The target is the response regulator SaeR.

Target sequence: MPRVLVVDDDPMVCVAIEVCLQRQGFEVTVADGGESGMRALDNDIFDVMLVDVFMPHMRGFEAIRVFHERAPDIPVIAMSGYAFANADRAPDFLRMTIELGASACLRKPFTPQALIAAVNECIAKSAPSARLSK

Starting minibinder sequence: NKLKRYKSLLKLMKKKAKTFKNKEKAEKLVKRFEDLLKKREEGDDDDDEDLLILFAEFAYFYLFNN

Co-folded model of the target and the binder:
Amino acid sequence: MPRVLVVDDDPMVCVAIEVCLQRQGFEVTVADGGESGMRALDNDIFDVMLVDVFMPHMRGFEAIRVFHERAPDIPVIAMSGYAFANADRAPDFLRMTIELGASACLRKPFTPQALIAAVNECIAKSAPSARLSK
Amino acid sequence: NKLKRYKSLLKLMKKKAKTFKNKEKAEKLVKRFEDLLKKREEGDDDDDEDLLILFAEFAYFYLFNN
């Protein structure tokens, strides 16, 4: 059963993602911030991480870099907030998160289908056993 | 404890409901959650499933803009 870590300080986002992915057969762990996300990585193994870039005390690039450095073998999907804090440079910021190690980006709001596709694609790239799963 | 957590979720739902496109749907979900939570405070059934279902429905519409 693929295991997903969701790191977002907004419990609405966490619960919505959890419900969506559990319906797809994923085991989901929720963390409400950078510290709890790091503790989750210390205590469990995950196949993909979804990490919000607008968390308090860990902003933007720093969040993606910290999580990728802690667990470089686990693909990171960066989640960006609406309009990236009102900056006109939102596309450049999303590109920079990929340069810091993110495997994909999802811009809020996104569809359930986009979420499921991003997760499945990240897992497929890092898990060649998908062709051999029973 | 769980009751304190659910009260915090209710506060968050009320805040987020102001930003919904369909405010009537949001307000109905908030009221149902609030009513169930009051019954839990009065020592009613300790089954959290209905509360979690309502919160999940609210959260789903919030994130996915339904």

All structures and all changes in binding described here come from prediction, not from measurement.

Step 1 makes the substitution Ala59Leu in the binder's third helix. The starting design, which is the first incumbent, has no reliably predicted position on the target, so Ala59 has no assignable partners. In summary, Ala59Leu is a predicted setback. The variant also lacks a dependable binding mode, so a larger hydrophobic side chain here is not enough to establish one.

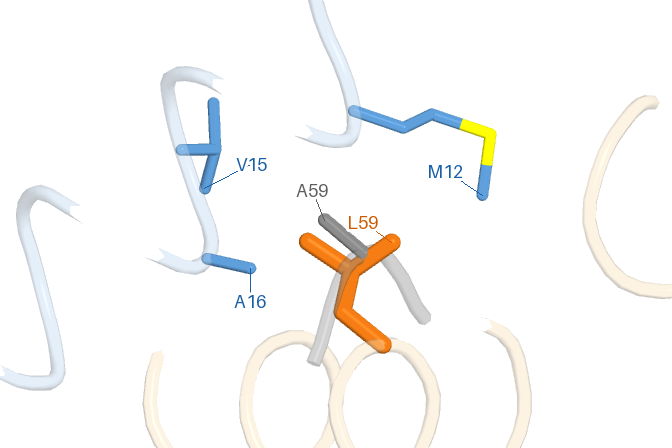
Binder substitution Ala59Leu near target Met12, Val15 and Ala16, with the old side chain in gray, the new one in orange and target residues in blue. Each close-up shows one of several predicted models, with close polar atoms joined by dashes; a bond that most other predictions lack is treated as absent in the text.

Step 2 applies Lys16Glu/Leu63Ala to the starting design, changing the first and third helices at residues with no established contacts. With these substitutions, the binder is expected to bind less strongly. Its placement remains uncertain. Either the charge reversal or the loss of hydrophobic bulk could be responsible.

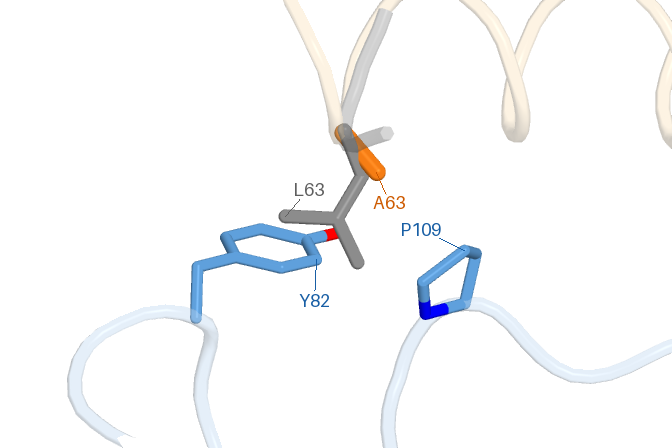
Leu63Ala near target Tyr82 and Pro109, with the old binder superimposed on the new pose.

Step 3 tests Ala59Met/Tyr60Phe, at adjacent third-helix residues whose partners are likewise undefined. Predicted affinity declines from that of the incumbent. Lengthening residue 59 while removing the hydroxyl of residue 60 yields no credible complex, and there are no firm contacts to explain the decline.

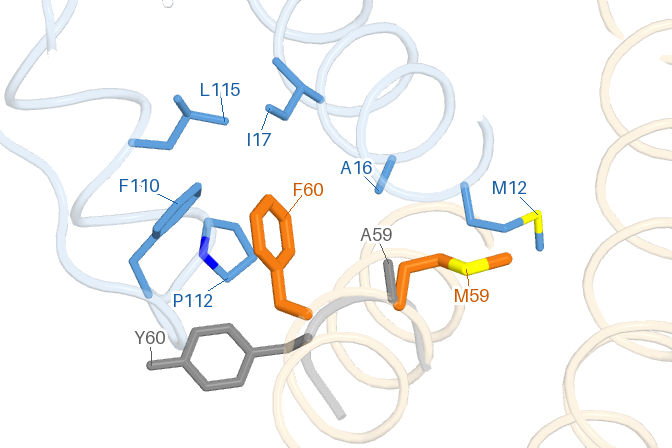
Ala59Met/Tyr60Phe with target Met12, Ala16, Ile17, Phe110, Pro112 and Leu115, the old binder overlaid on the new pose.

Step 4 introduces Ala59Gln/Phe64Tyr in the same helix, again at residues without assigned contacts. The pair probably leaves the binder holding the target less tightly, according to the prediction. No binding mode emerges. Every larger residue tried at position 59 has now accompanied a decline, whether polar or hydrophobic, although only leucine was tested alone.

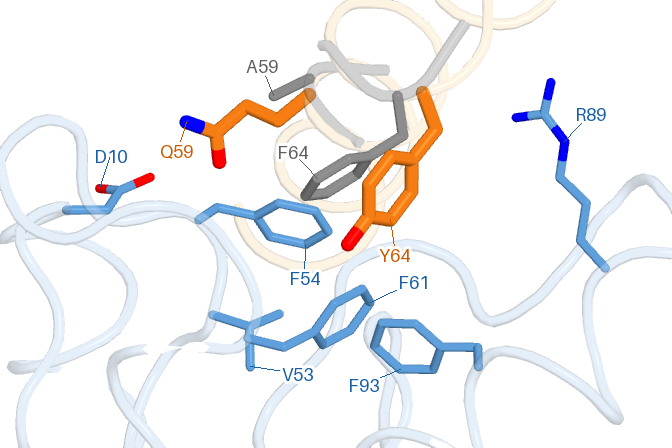
Ala59Gln/Phe64Tyr with target Asp10, Val53, Phe54, Phe61, Arg89 and Phe93, the old binder overlaid on the new pose.

Step 5 combines Leu12Trp/Ala56Met, in the first and third helices, where neither original residue has a known partner. The computed result is a setback. Both substitutions add hydrophobic bulk, but the binder still finds no well-defined site, and the cause cannot be traced to either one.

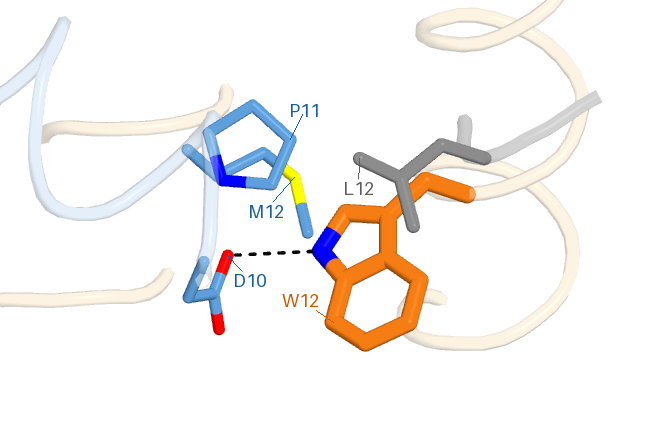
Binder substitution Leu12Trp near target Asp10, Pro11 and Met12.

Step 6 makes the single substitution Ala59Ser, at the third-helix alanine whose contacts are still undefined. Edited in this way, the binder is predicted to bind more strongly, and the variant becomes the incumbent.

A well-defined complex now appears, in which Ser59 packs against Met12, Val15 and Ala16 on a target helix. Such close packing plausibly leaves little room, which would fit the results with leucine, methionine and glutamine. The contacts do not explain why serine outperforms the similarly small alanine, since no hydrogen bond to the target is evident.

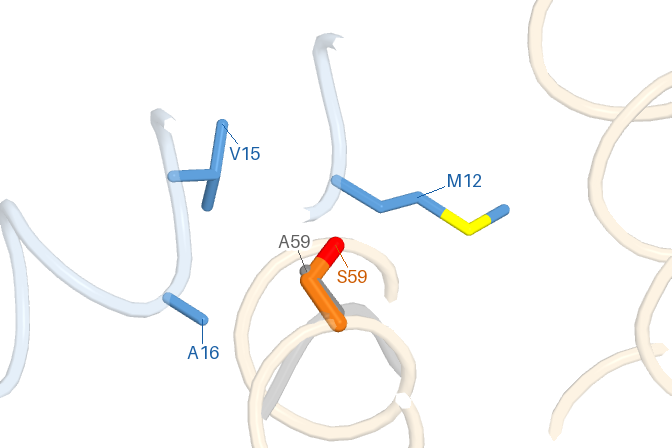
Ala59Ser beside target Met12, Val15 and Ala16.

Step 7 adds Met13Lys/Phe58Asp to the Ser59 incumbent. Binder Met13, in the first helix, and Phe58, in the third, both rest against target Met12. Modelled affinity falls far below the incumbent's. The binder no longer has a reliable position. The likely reason is that charged groups are poor replacements for the nonpolar surfaces around a methionine side chain, although the share of each substitution is unknown.

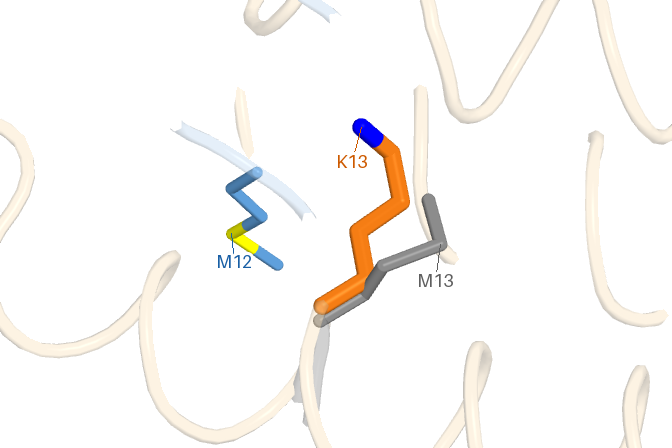
Met13Lys near target Met12, with the variant superimposed on the earlier design's pose.

Step 8 tests Lys16Tyr/Phe64Ile. Binder Lys16 lies against target Met12, while Phe64 spans target Ala16, Cys20, Phe110, Thr111, Pro112 and Leu115. The prediction is that this pair leaves the binder far less tightly bound. The defined binding mode disappears. A shorter, β-branched isoleucine may be unable to bridge the target's helix and loop as the phenyl ring does, but the loss of a flexible, positive side chain at position 16 could also contribute.

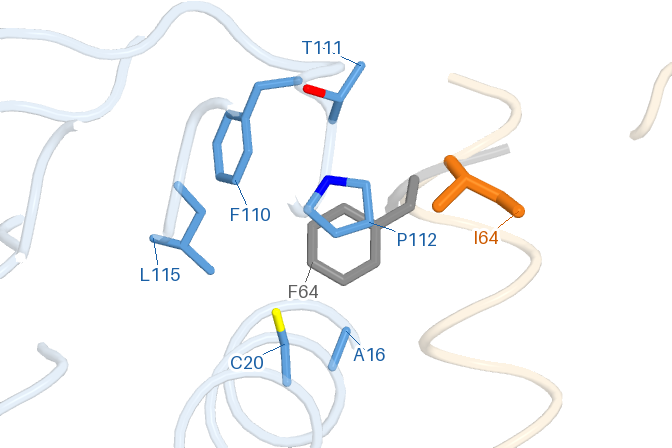
Phe64Ile among target Ala16, Cys20, Phe110, Thr111, Pro112 and Leu115, with the variant overlaid on the earlier design's pose.

Step 9 makes Leu63Asp alone. The incumbent's leucine sits in a hydrophobic patch formed by target Val13, Ala16, Ile17 and Phe110. In summary, the substitution is a large predicted setback. The variant cannot be placed with confidence, and here the effect belongs to a single residue. Aspartate presumably gives up the leucine's packing and would have to shed water to enter a largely nonpolar site.

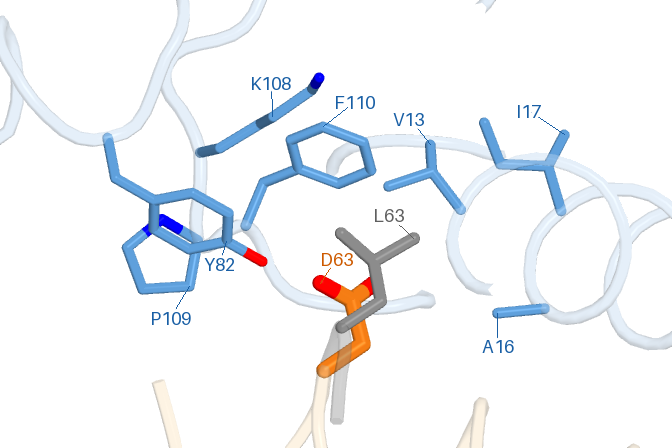
Leu63Asp with target Val13, Ala16, Ile17, Tyr82, Lys108, Pro109 and Phe110, the variant overlaid on the earlier design's pose.

Step 10 pairs Lys16Tyr/Leu63Val, replacing the lysine that touches target Met12 and the leucine in that same hydrophobic patch. So modified, the binder is expected to bind much less strongly. Again no dependable complex forms. Valine is nonpolar, but it is shorter than leucine and less favorable in a helix, so it may fill the site poorly. Because Lys16Tyr is shared with step 8, the tyrosine could also account for both declines.

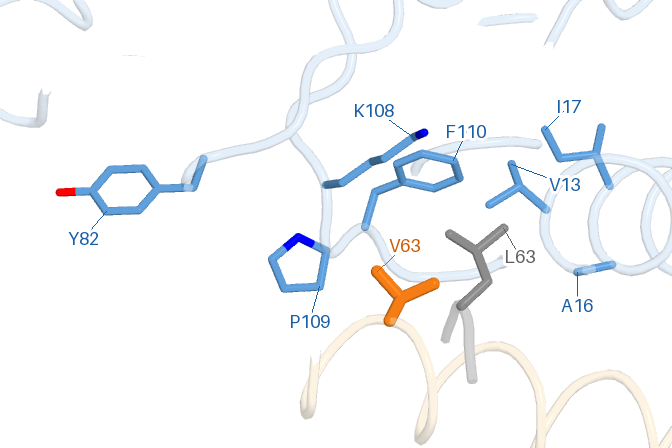
Leu63Val with target Val13, Ala16, Ile17, Tyr82, Lys108, Pro109 and Phe110.

Step 11 introduces Ala56Leu/Tyr60Pro in the third helix. Binder Ala56 only grazes target Val15 and Val19, whereas Tyr60 packs against target Val19, Cys20 and Pro112. Predicted affinity declines relative to the incumbent. The binder's placement becomes uncertain. Proline removes the aromatic ring and lacks the backbone NH needed for regular helical hydrogen bonding, making it the likelier cause, though crowding by Leu56 is not excluded.

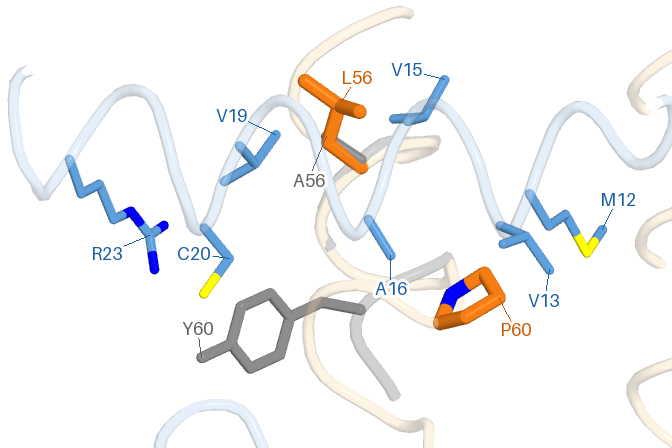
Ala56Leu/Tyr60Pro with target Met12, Val13, Val15, Ala16, Val19, Cys20 and Arg23, the variant overlaid on the earlier design's pose.

Step 12 applies Leu52Arg/Leu63Phe, both in the third helix. Binder Leu52 has no persistent contact with the target, and Leu63 occupies the patch of target Val13, Ala16, Ile17 and Phe110. The pair probably tightens binding, as modelled, and both substitutions pass into the new incumbent.

Phe63 retains the contacts with target Val13, Ala16 and Phe110, and reaches Lys108 in place of Ile17. Arg52 remains without a steady partner. Elsewhere, binder Leu12 loses touch with target Pro11, binder Met13 with target Met12, and binder Phe64 with target Leu115. The broader ring at position 63 may cover the patch better, consistent with the poor showing of smaller residues there, but an indirect contribution from Arg52 remains possible.

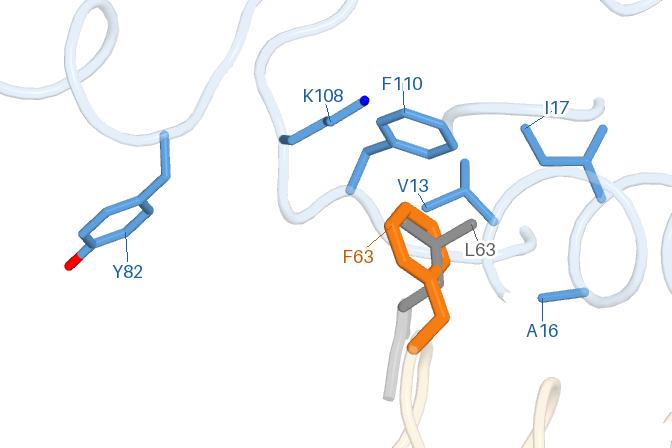
Leu63Phe with target Val13, Ala16, Ile17, Tyr82, Lys108 and Phe110.

Step 13 makes the single substitution Phe58Leu, at a third-helix residue that leans on target Met12. The computed outcome is a large setback. Leu58 has no lasting contact with the target. Binder Lys16 also loses its contact with target Met12, and a new one from binder Leu9 to that methionine does not compensate. Hydrophobicity alone therefore seems insufficient at position 58. The ring's reach, or the favorable way aromatic faces pack against methionine, may be what both leucine and the earlier aspartate lack.

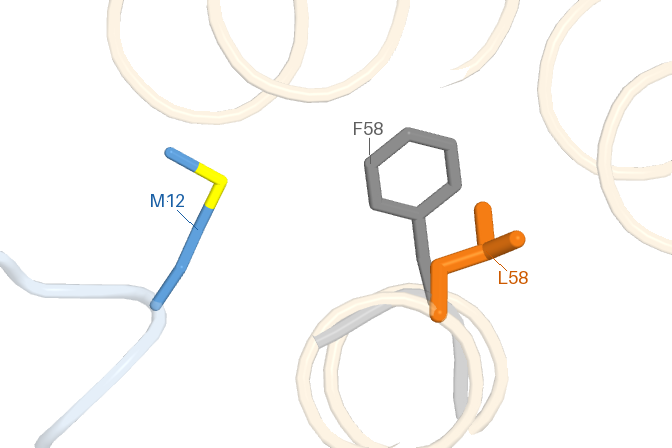
Phe58Leu beside target Met12.

Step 14 tests Lys16Arg/Asn66Gln. In the incumbent, Lys16 packs against target Met12, and the C-terminal Asn66 has no regular partner. With this pair, the binder is predicted to bind much more strongly, and both substitutions are carried forward.

Arg16 keeps the contact with target Met12 and adds a salt bridge to Asp10 in a target loop, while Gln66 just brushes target Pro109. Binder Leu12 regains its contact with target Pro11, as does binder Met13 with target Met12. Arginine's longer reach and broad guanidinium group plausibly let it pair with the carboxylate while its stem stays against the methionine, an arrangement that glutamate and tyrosine could not reproduce. The salt bridge is the likeliest source of the gain, although the two substitutions are never separated.

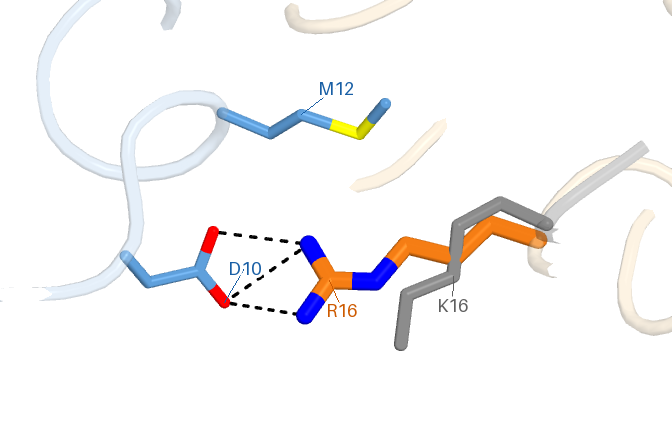
Lys16Arg with target Asp10 and Met12.

Step 15 introduces Leu12Met/Asp50Ala. Binder Leu12, in the first helix, packs against target Pro11 and Met12, while Asp50, in the third, makes no sustained contact. Predicted affinity shows essentially no departure from the incumbent, which is retained. The new methionine touches the same target residues as the leucine, and Ala50 likewise has no steady partner. The simplest reading is that position 12 accepts either medium-sized hydrophobic side chain and that the charge at position 50 matters little.

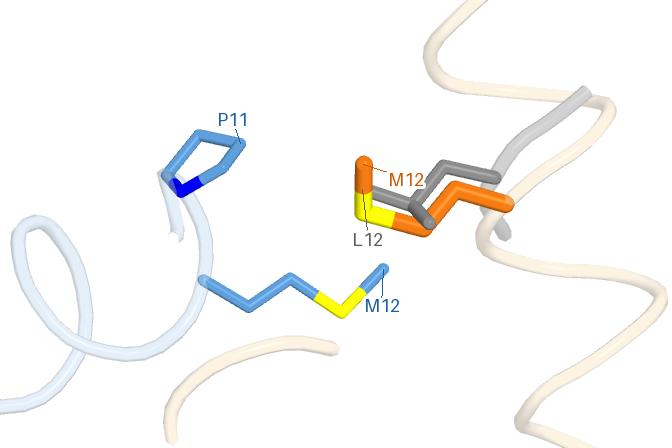
Binder substitution Leu12Met beside target Pro11 and Met12.

Step 16 combines Phe55Tyr/Phe63Leu in the third helix. Binder Phe55 covers target Pro11, Met12 and Val15, and Phe63 contacts target Val13, Ala16, Lys108 and Phe110. By the prediction, the pair probably leaves the binder far less tightly bound.

Tyr55 forms a hydrogen bond to the backbone of target Met12 and still packs against Met12 and Val15, but loses Pro11. Leu63 returns to target Ile17 at the expense of Lys108. Binder Tyr62 gains a contact with target Tyr82, and binder Phe64 recovers target Leu115. These additions evidently do not offset the loss. The result agrees with a preference for phenylalanine at position 63, but the hydroxyl at position 55 may also cost more in desolvation and packing than its hydrogen bond returns.

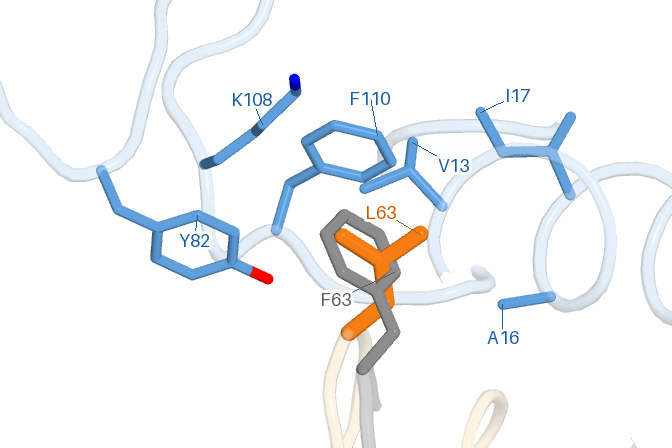
Phe63Leu with target Val13, Ala16, Ile17, Tyr82, Lys108 and Phe110.

Step 17 applies Arg16Val/Phe64Ile. Binder Arg16 pairs with target Asp10 and lies against Met12, while Phe64 packs on target Ala16, Cys20, Phe110, Thr111 and Pro112. In summary, this is a large predicted setback. The variant has no trustworthy binding mode. Valine cannot form the salt bridge, and isoleucine probably covers less of the surface than the ring does. As in step 8, Phe64Ile comes with a change at position 16, so its own cost is unresolved.

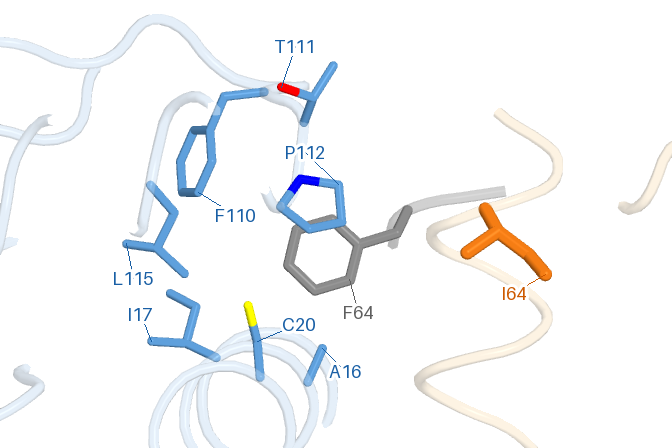
Phe64Ile with target Ala16, Ile17, Cys20, Phe110, Thr111, Pro112 and Leu115, the variant overlaid on the earlier design's pose.

The best design overall is the incumbent from step 14, which differs from the start by Lys16Arg/Leu52Arg/Ala59Ser/Leu63Phe/Asn66Gln. It is predicted to bind far more strongly than the starting design, through a confidently modelled interface.

Final sequence: NKLKRYKSLLKLMKKRAKTFKNKEKAEKLVKRFEDLLKKREEGDDDDDEDLRILFAEFSYFYFFNQ

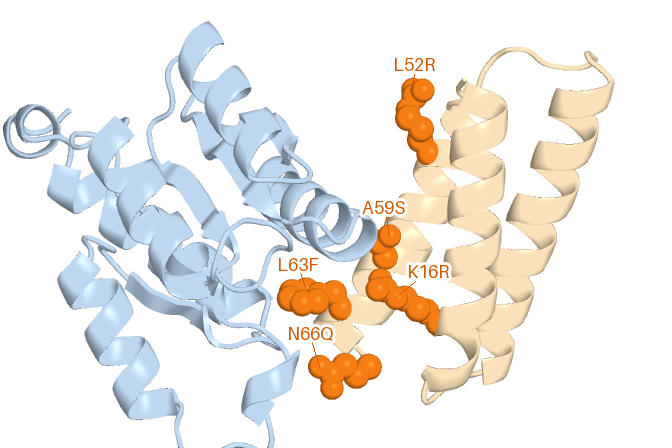
The whole final complex, with the target in pale blue, the binder in pale orange and the side chains that differ from the start as orange spheres.

The predictions favor a binder that surrounds target Met12 and covers the neighboring hydrophobic surface using two helices. In the binder's first helix, Leu9 meets target Pro11, position 12 takes leucine or methionine against Pro11 and Met12, and Met13 adds to the packing on the target methionine. Position 16 does best with arginine, which combines that packing with a salt bridge to target Asp10.

In the binder's third helix, the predictions favor a small serine at position 59, close against target Met12 and Val15, flanked by aromatic residues. Phe55, Phe58 and Tyr62 gather around target Met12, and Tyr60 covers target Val19 and Cys20. Phe63 and Phe64 link target Ala16 to the loop around Phe110. Binder positions 50 and 52 make no steady contacts and appear less constrained.

The clearest things to avoid, each predicted to weaken binding by itself, are leucine at position 58 or 59 and aspartate at position 63. Paired substitutions also argue, less directly, against charges in place of Met13 and Phe58, loss of the positive residue at 16, a hydroxyl on the ring at 55, proline at 60, and smaller aliphatic side chains at 63 and 64.